Engineer: How does a small helical binder grip a site where aromatic rings lie among acidic and basic side chains, many of them on loops? The target is a Sushi domain-containing protein from Mytilus.

Its sequence is: MTVSTKDKFVGDTGILDCSAGYSLVGNASITCLESGQWSPIRAICVPDDLRTSVHDFRGSKYTFVFTDKTIVEAKEYCLSMCGTLVEINNKEENQFIYSVLQERDFTTNSINIGLESRNGINFEWQSQNTTVSNMFDDWAVREPRFIEVDSCVYISVLKWYPARRDDCVFSPYPFICESR

The starting 94-residue minibinder is: DAIAALAAQLSRALPREVRRLGDAGALLEKIEAAARASPEEQAEMLAEIGEELIERAGGRLPTRLEHFLDDFEEATKSDSPSVRAFRRRRRRRR

A model of the two together, with the target as the first chain:
Amino acid sequence: MTVSTKDKFVGDTGILDCSAGYSLVGNASITCLESGQWSPIRAICVPDDLRTSVHDFRGSKYTFVFTDKTIVEAKEYCLSMCGTLVEINNKEENQFIYSVLQERDFTTNSINIGLESRNGINFEWQSQNTTVSNMFDDWAVREPRFIEVDSCVYISVLKWYPARRDDCVFSPYPFICESR
Amino acid sequence: DAIAALAAQLSRALPREVRRLGDAGALLEKIEAAARASPEEQAEMLAEIGEELIERAGGRLPTRLEHFLDDFEEATKSDSPSVRAFRRRRRRRR
């Protein structure tokens, strides 16, 4: 990652850029602070390869990461681009995500999303910002089962499945980040 | 074919969960063989693999493997000795 700027004075902005073969995801701007140092970096360089796919849909940016991370590592990765694990709030968003998985021939694999249970009873999105009392879902038949504290959710065979805490914590899987 | 899809899922998506059960080399070979087997053989092969997964877990099977076994049990129409043995073992686990 490189910085380009005309001058380095306090208040000046720099533009972050990635080496060839990488795409910038997150905030490309940094500022020269009063200390003479750059402000904290809030972006990452994502490889332009089969392991990562970046898509825009209805004002959000979706980063499909086909490299394996545990749920905790995945949250940190998404945060590094000013994002979260994906929140699926409606049918159109869900269908878009499914279409990408189908195009990538990834429907039989598991990919983690941003739904989790903090209390072992209900699932909540990380933001907990639902504008409707009836949240959209696409659970597989008879799901969700095996709910416990820190259960997470994955997509497989174009349906949602819960996973117990141990699976989420110890089993690294692909995941999807959502950022603005 | 539902059984063929399940065999493919097990071989493609779930090897990491199988490795979590330990010493999985031979079991992973059986899984790969099942994915390439004829439809006539797949249900019996998956039933035998399913029993081995339950045995190796010793108690609590990883969630994704639980879901796989439930889907297999529901999808299979076979009444072979291997499938009957699998269903008996599955019921005892529960």
């Amino acid at each position: 990652m490189t910085v380009s700027t005309k001058d380095k004075f306090v208040g000046d902005t720099g533009i972050l850029d990635c080496s060839a073969g990488y795409s910038l995801v997150g905030n490309a701007s940094i500022t020269c602070l009063e200390s003479g140092q750059w402000s904290p970096i809030r972006a990452i360089c994502v490889p332009d390869d089969l392991r990562t796919s970046v898509h825009d849909f209805r004002g959000s940016k979706y980063t499909f990461v086909f490299t394996d991370k545990t749920i905790v590592e995945a949250k940190e990765y998404c945060l590094s681009m000013c994002g979260t694990l994906v929140e699926i709030n409606n049918k159109e968003e869900n269908q878009f995500i499914y279409s990408v998985l189908q195009e990538r021939d990834f429907t039989t694999n598991s990919i983690n999303i941003g739904l989790e249970s903090r209390n072992g009873i209900n699932f909540e999105w990380q933001s907990q910002n639902t504008t409707v009392s009836n949240m959209f879902d696409d659970w597989a038949v008879r799901e969700p089962r095996f709910i416990e504290v820190d259960s997470c959710v994955y997509i497989s065979v174009l349906k949602w499945y819960p996973a117990r805490r141990d699976d989420c914590v110890f089993s690294p899987y692909p995941f999807i980040c959502e950022s603005r | 074919d539902a059984i063929a899809a399940l065999a493919a899922q097990l071989s493609r998506a779930l090897p990491r969960e199988v490795r979590r059960l330990g010493d999985a080399g031979a079991l992973l070979e059986k899984i790969e063989a099942a994915a390439r087997a004829s439809p006539e053989e797949q249900a019996e092969m998956l039933a035998e693999i399913g029993e081995e997964l339950i045995e190796r877990a010793g108690g609590r099977l990883p969630t994704r493997l639980e879901h796989f076994l439930d889907d297999f049990e529901e999808a299979t129409k076979s009444d072979s000795p291997s499938v009957r043995a699998f269903r008996r073992r599955r019921r005892r686990r529960r």

Analyst: It has to cover those rings while finding partners for the polar groups it buries. Every structure and binding change here comes from a computational assessment of predicted interfaces, not from measurement.

Engineer: Hypothetically, would R64P make this binder worse at binding the target or better?

Analyst: Worse, by prediction. The binder's Arg64, in helix 4, hydrogen-bonds to target Ser110 and Asn112 and rests against Tyr154 and Tyr173. With proline, no reliable pose emerges, perhaps because it lacks that reach and strains the helix.

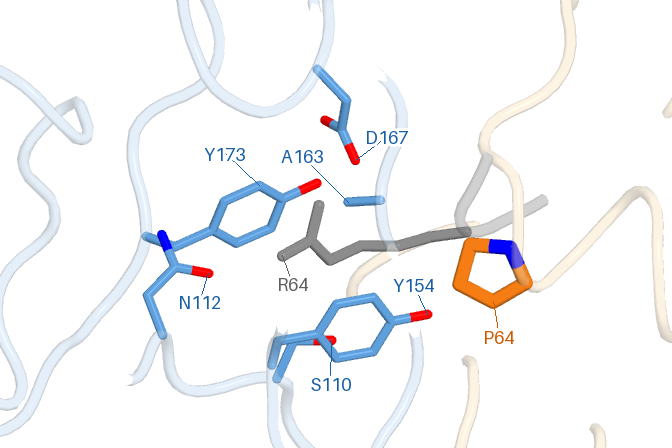
R64P, with the old side chain gray, the new one orange, and target residues including Ser110, Asn112, Tyr154 and Tyr173 blue. Each close-up shows one of several predicted models, with close polar atoms joined by dashes; a bond that most other predictions lack is treated as absent in the text.

Engineer: Is the A5L+T63S variant an upgrade or a downgrade?

Analyst: A large predicted upgrade, and it becomes the best design so far. In helix 1, Leu5 grazes target Thr108, where alanine had no steady contact. In helix 4, Ser63 keeps threonine's hydrogen bonds to target Asp167 and the Arg164 backbone, and now also nestles against Asp167. Binder His67 gains a bond to the backbone of target Pro162. Dropping a methyl group may let the helix settle closer, but neither mutation is tested alone.

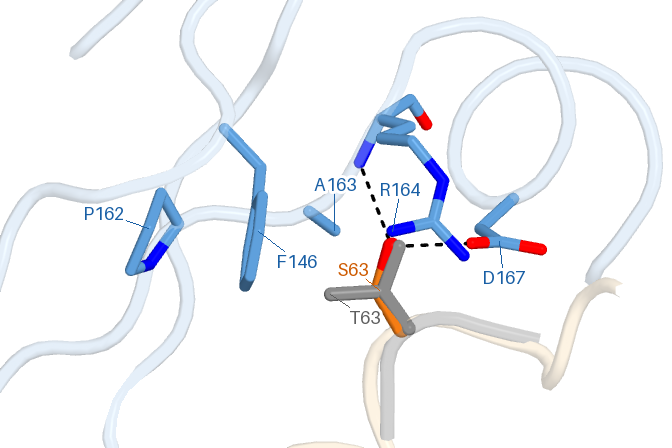
T63S beside target Ala163, Arg164 and Asp167.

Engineer: Would R16K+E17I outcompete the best design so far?

Analyst: No, it is predicted to lose heavily. In helix 1, Lys16 keeps arginine's salt bridge to target Asp68 but drops its bond to the Pro172 backbone. Ile17 touches target Asp167 but cannot make glutamate's hydrogen bonds to Ser171 and Tyr173. Those losses probably outweigh relief from the repulsion between Glu17 and target Asp167.

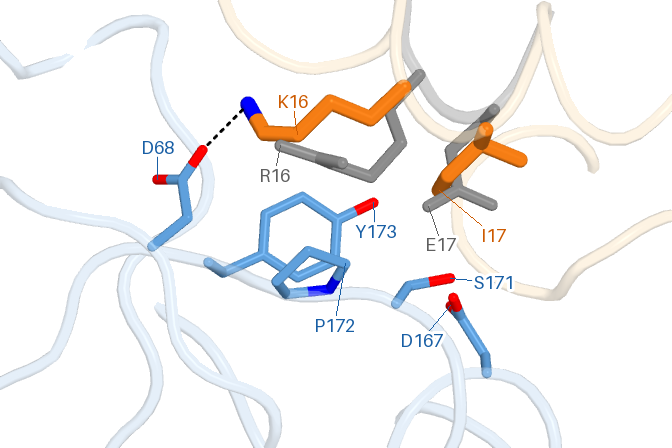
R16K+E17I near target Asp68, Ser171, Pro172 and Tyr173.

Engineer: Would A13V+P62N make binding worse or better?

Analyst: Neither, as modelled, so it is not kept. Val13 in helix 1 leans on target Asn109, as alanine does. In the binder's loop, Asn62 hydrogen-bonds to target Asp167, which proline only brushes. Binder Arg12, however, loses its salt bridge to target Asp105, so gains and losses may cancel.

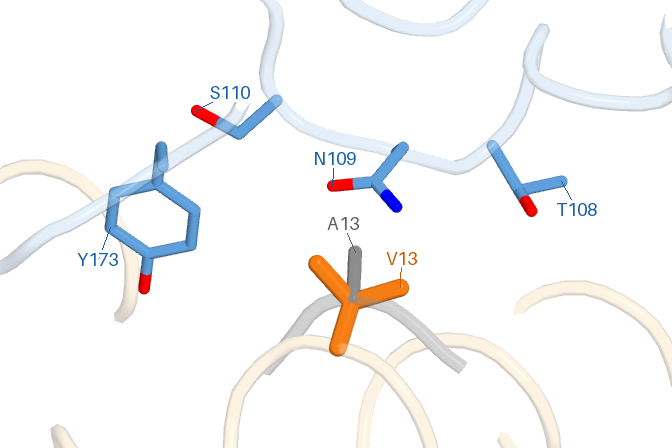
A13V beside target Thr108 and Asn109.

Engineer: Is R16H+R20E a step up or down?

Analyst: A predicted step down. His16 has a hydrogen bond to target Asp68 in place of the salt bridge. One helical turn along, Glu20 lies against target Phe170, giving up arginine's links to Asp167 and Ser171. These target aspartates seem to prefer positive partners.

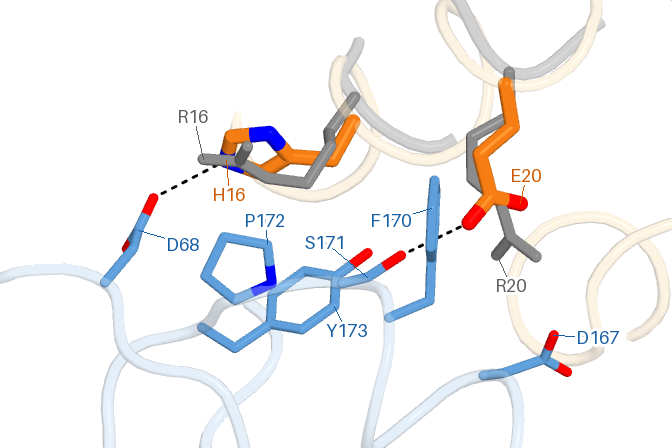
R16H+R20E near target Asp68, Asp167 and Phe170.

Engineer: Would R64Y beat the best design so far for the target?

Analyst: No, it is expected to lose by a wide margin. No dependable pose remains to show anything replacing Arg64's contacts. Although the target offers neighbouring tyrosines, another large, rigid ring may not fit among them.

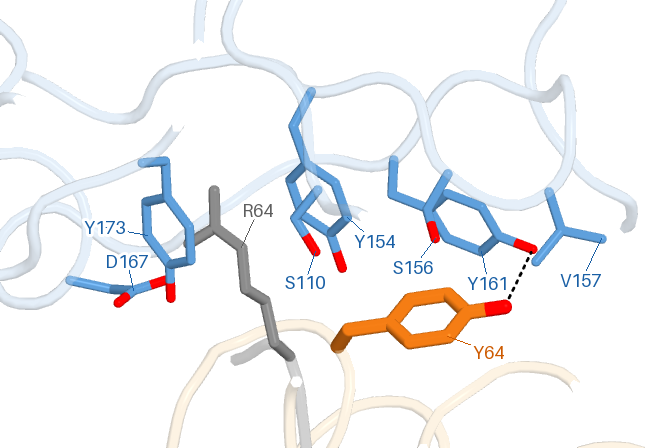
R64Y among target Ser110, Tyr154 and Tyr173.

Engineer: Would A13K+R64P weaken binding or strengthen it?

Analyst: Weaken it greatly, in the prediction. A long, charged lysine replaces the alanine beside target Asn109, while proline removes Arg64's side-chain contacts. The binder's placement becomes uncertain. Proline could explain that, so lysine's effect is unknown.

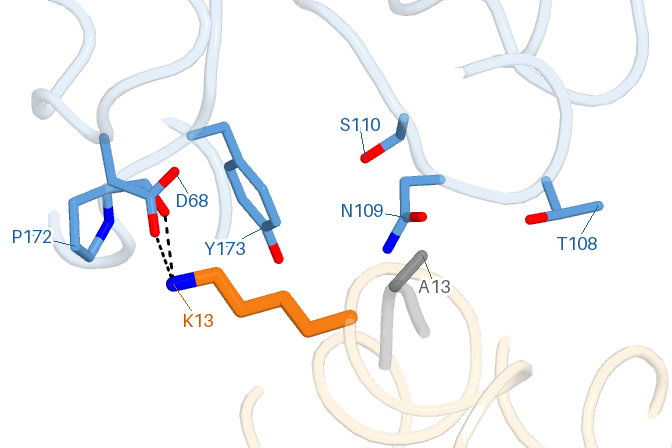
A13K near target Thr108, Asn109 and Ser110.

Engineer: Is R64P+H67D an upgrade or a downgrade?

Analyst: A steep computed downgrade, without a trustworthy pose. Binder His67, in helix 4, sits against target Tyr154, Tyr161 and Pro162 and hydrogen-bonds to Glu143. Aspartate would remove the ring and face that glutamate with a like charge, possibly compounding the proline's damage.

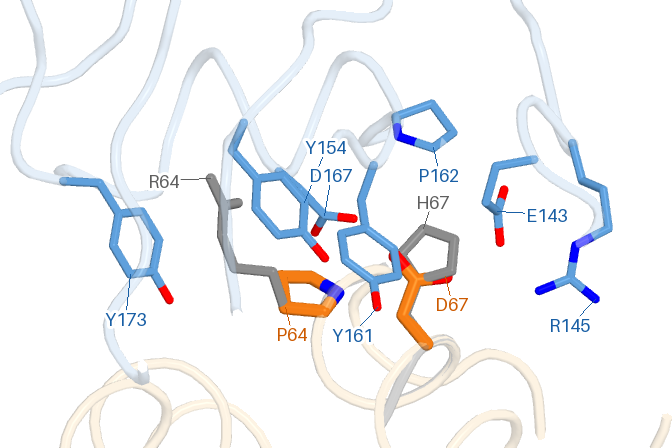
R64P+H67D laid onto the earlier design's pose, near target Glu143, Tyr154 and Tyr161.

Engineer: Would L61F+R64I outcompete the best design so far?

Analyst: No, the model puts it far behind. Loop residue Leu61 bonds through its backbone to target Arg164, whereas Phe61 merely skims Asp167. Ile64 still meets target Tyr154 but loses Ser110, Asn112 and Tyr173. The whole binder shifts, suggesting that one or both hydrophobic replacements fit the original arrangement poorly.

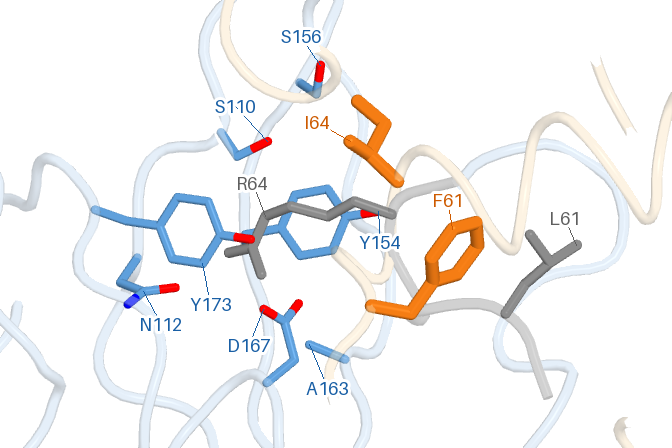
L61F+R64I with target Tyr154, Asp167 and Tyr173.

Engineer: With Leu5 and Ser63 in place, would R64P alone make binding worse or better?

Analyst: Much worse, by prediction, and again the pose is unresolved. The improved background evidently cannot offset a proline in helix 4 where arginine lay against the target's tyrosines.

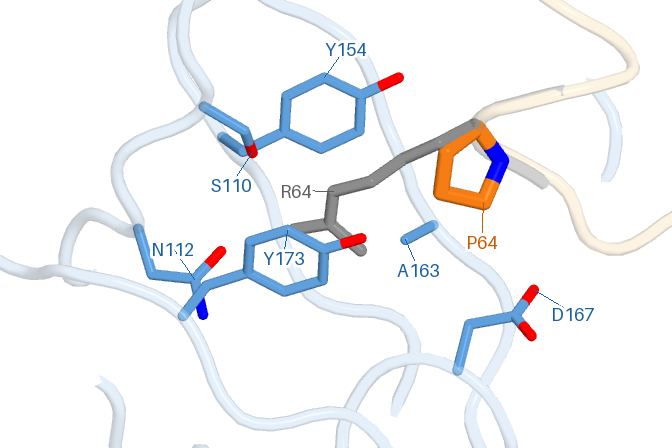
R64P laid onto the earlier design's pose, beside target Tyr154 and Tyr173.

Engineer: Is D71N an upgrade or a downgrade?

Analyst: A predicted upgrade, and it is carried forward. Asn71 in helix 4 hydrogen-bonds to target Tyr161 just as aspartate does, and binder Leu5 now rests on target Thr108. The local contacts don't explain the gain, though a neutral amide may cost less to withdraw from water.

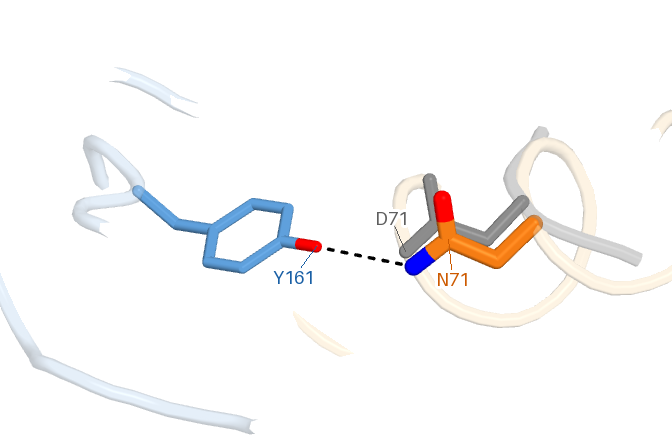
D71N beside target Tyr161.

Engineer: Would S63E+H67D win the target from this design?

Analyst: No, it is expected to lose badly, with no credible pose. Binder Ser63 fits against target Phe146, Ala163 and Asp167, while His67 bonds to target Glu143 and Arg145. Both mutations would put acids near target acids, and glutamate may also be too long.

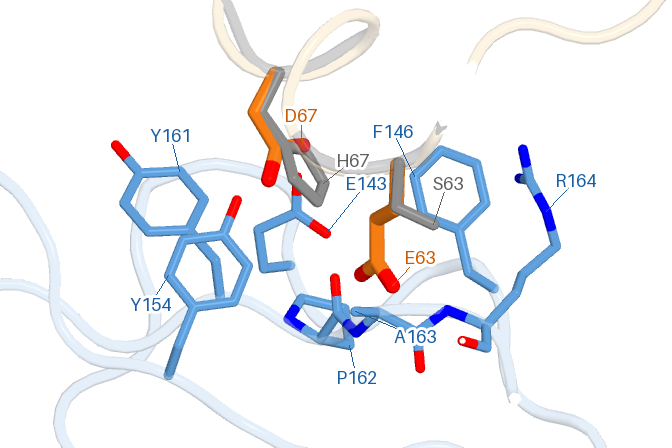
S63E+H67D laid onto the earlier design's pose, near target Glu143, Phe146 and Ala163.

Engineer: Would E17D+S63G hurt binding or help it?

Analyst: Hurt it severely, according to the model, which cannot place the binder with confidence. Asp17 may be too short for glutamate's bonds to target Ser171 and Tyr173. Gly63 lacks serine's hydroxyl and may loosen the helix. Either mutation could be responsible.

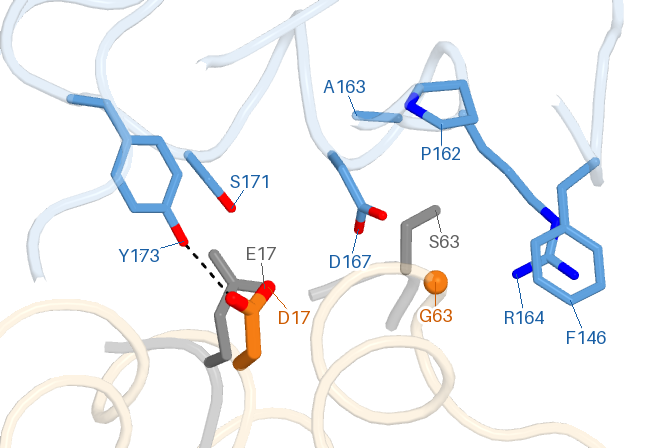
E17D+S63G near target Arg164, Asp167, Ser171 and Tyr173.

Engineer: Is A13S+R64H a step up or down?

Analyst: A predicted step up, making it the best design so far. Ser13 trades alanine's contact with target Asn109 for a hydrogen bond to the Thr108 backbone. His64 stays against target Tyr154 and Tyr173 without arginine's bonds to Ser110 and Asn112, so those appear dispensable here. Binder Arg60 also loses its salt bridge to target Glu148. A compact polar ring may suit position 64, but the credit cannot be divided between the mutations.

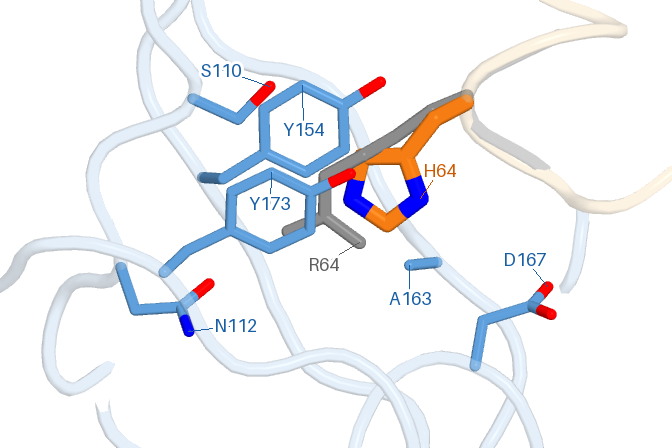
R64H among target Ser110, Asn112, Tyr154 and Tyr173.

Engineer: Would H67L outcompete that design?

Analyst: No, it is predicted to fall far short, with no reliable pose. Binder His67 lies against target Phe146, Tyr154 and Tyr161 while hydrogen-bonding to Glu143, Arg145 and the Pro162 backbone. Leucine's side chain can make none of those bonds, so hydrophobic bulk alone seems insufficient.

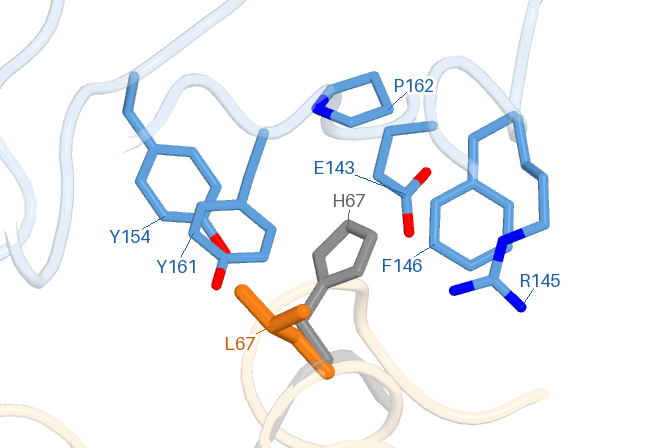
H67L laid onto the earlier design's pose, among target Glu143, Arg145, Phe146 and Tyr161.

Engineer: Would H67D+N71D make binding worse or better?

Analyst: Far worse, as computed, and the pose is uncertain. Asp67 sacrifices histidine's ring, and Asp71 restores the charge beside target Tyr161. The reversal may contribute, but every variant replacing His67 fares badly, which points to that loss.

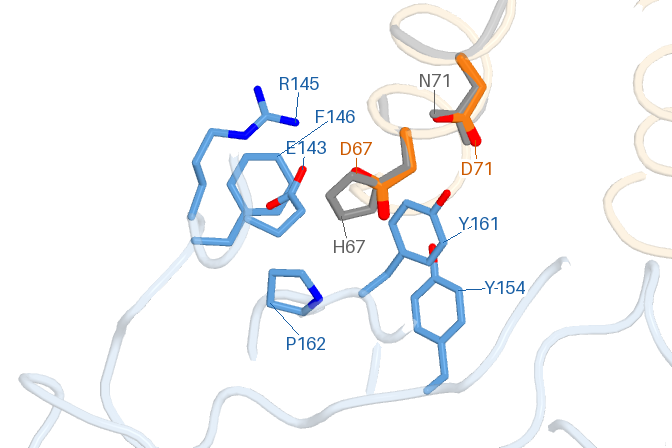
H67D+N71D laid onto the earlier design's pose, near target Glu143, Tyr154 and Tyr161.

Engineer: Is R60K an upgrade or a downgrade?

Analyst: Neither; it is a predicted sideways move, so arginine stays. In the binder's loop, Arg60 touches target Arg164 despite their like charges, while Lys60 finds no lasting partner. Binder Ser13 loses its bond to target Thr108, but binder Gln9 regains contact there. These small changes may balance.

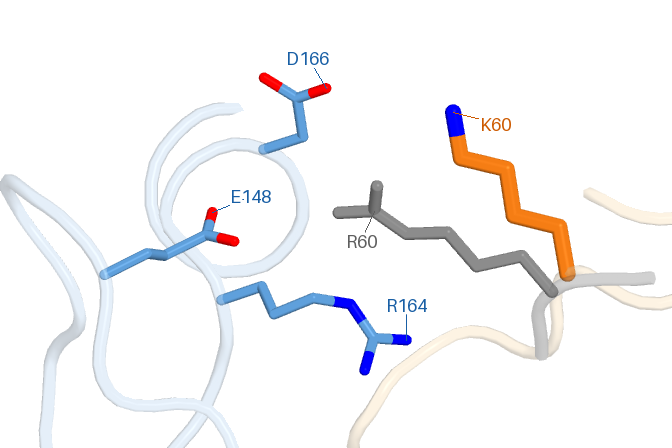
R60K near target Glu148, Arg164 and Asp166.

Engineer: Would S63R+E73L beat the best design so far?

Analyst: No, the prediction is a heavy loss, with no convincing pose. Binder Glu73, in helix 4, has no regular target contact, so suspicion falls on Arg63. It is probably too bulky for serine's niche, even with target Asp167 offering an opposite charge, though an effect of Leu73 cannot be excluded.

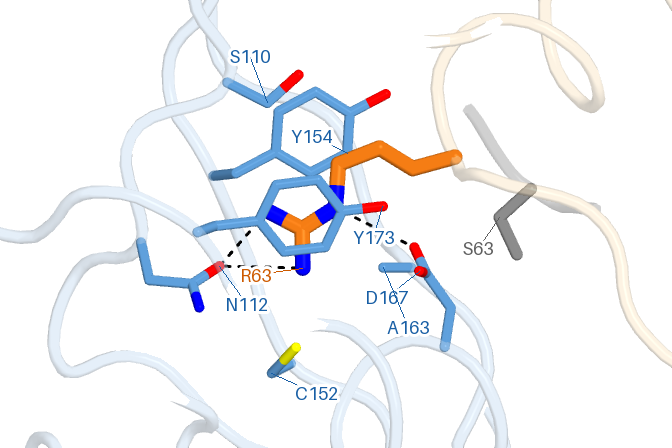
S63R near target Tyr154, Ala163 and Asp167.

Engineer: Which design comes out best overall?

Analyst: The one carrying A5L+A13S+T63S+R64H+D71N. It is predicted to bind far better than the start, and its interface is modelled with confidence.

Its sequence is: DAIALLAAQLSRSLPREVRRLGDAGALLEKIEAAARASPEEQAEMLAEIGEELIERAGGRLPSHLEHFLDNFEEATKSDSPSVRAFRRRRRRRR

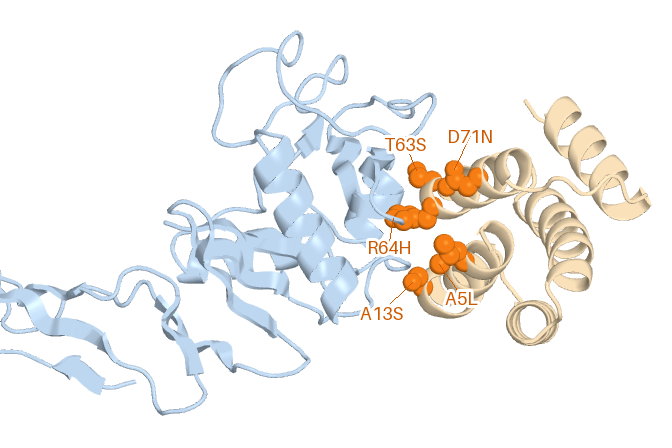
The final complex, with the target pale blue, the binder pale orange and the side chains that differ from the start as orange spheres.

Engineer: What does this target want from a binder?

Analyst: The predictions favor an interface built around helix 4. At binder position 63, they favor a small hydroxyl side chain that bonds to target Asp167 and the Arg164 backbone. At 67, they favor histidine, which combines aromatic packing with hydrogen bonding. Position 64 takes histidine or arginine against target Tyr154 and Tyr173, and 71 does better with a neutral amide than an acid. Binder Asp70 and Glu74 pair with target Arg145 and Arg142, though no variant tests them.

On helix 1, the favored arrangement keeps Arg16 and Arg20 opposite target Asp68 and Asp167, with binder Glu17 reaching target Ser171 and Tyr173. Binder positions 13, 60 and 62 appear more forgiving. The predictions argue against proline or tyrosine at 64 and against replacing His67. Less directly, since the evidence comes from paired mutations, they also disfavor isoleucine at 64, glycine or long charged residues at 63, and giving up helix 1's polar contacts at 16, 17 and 20.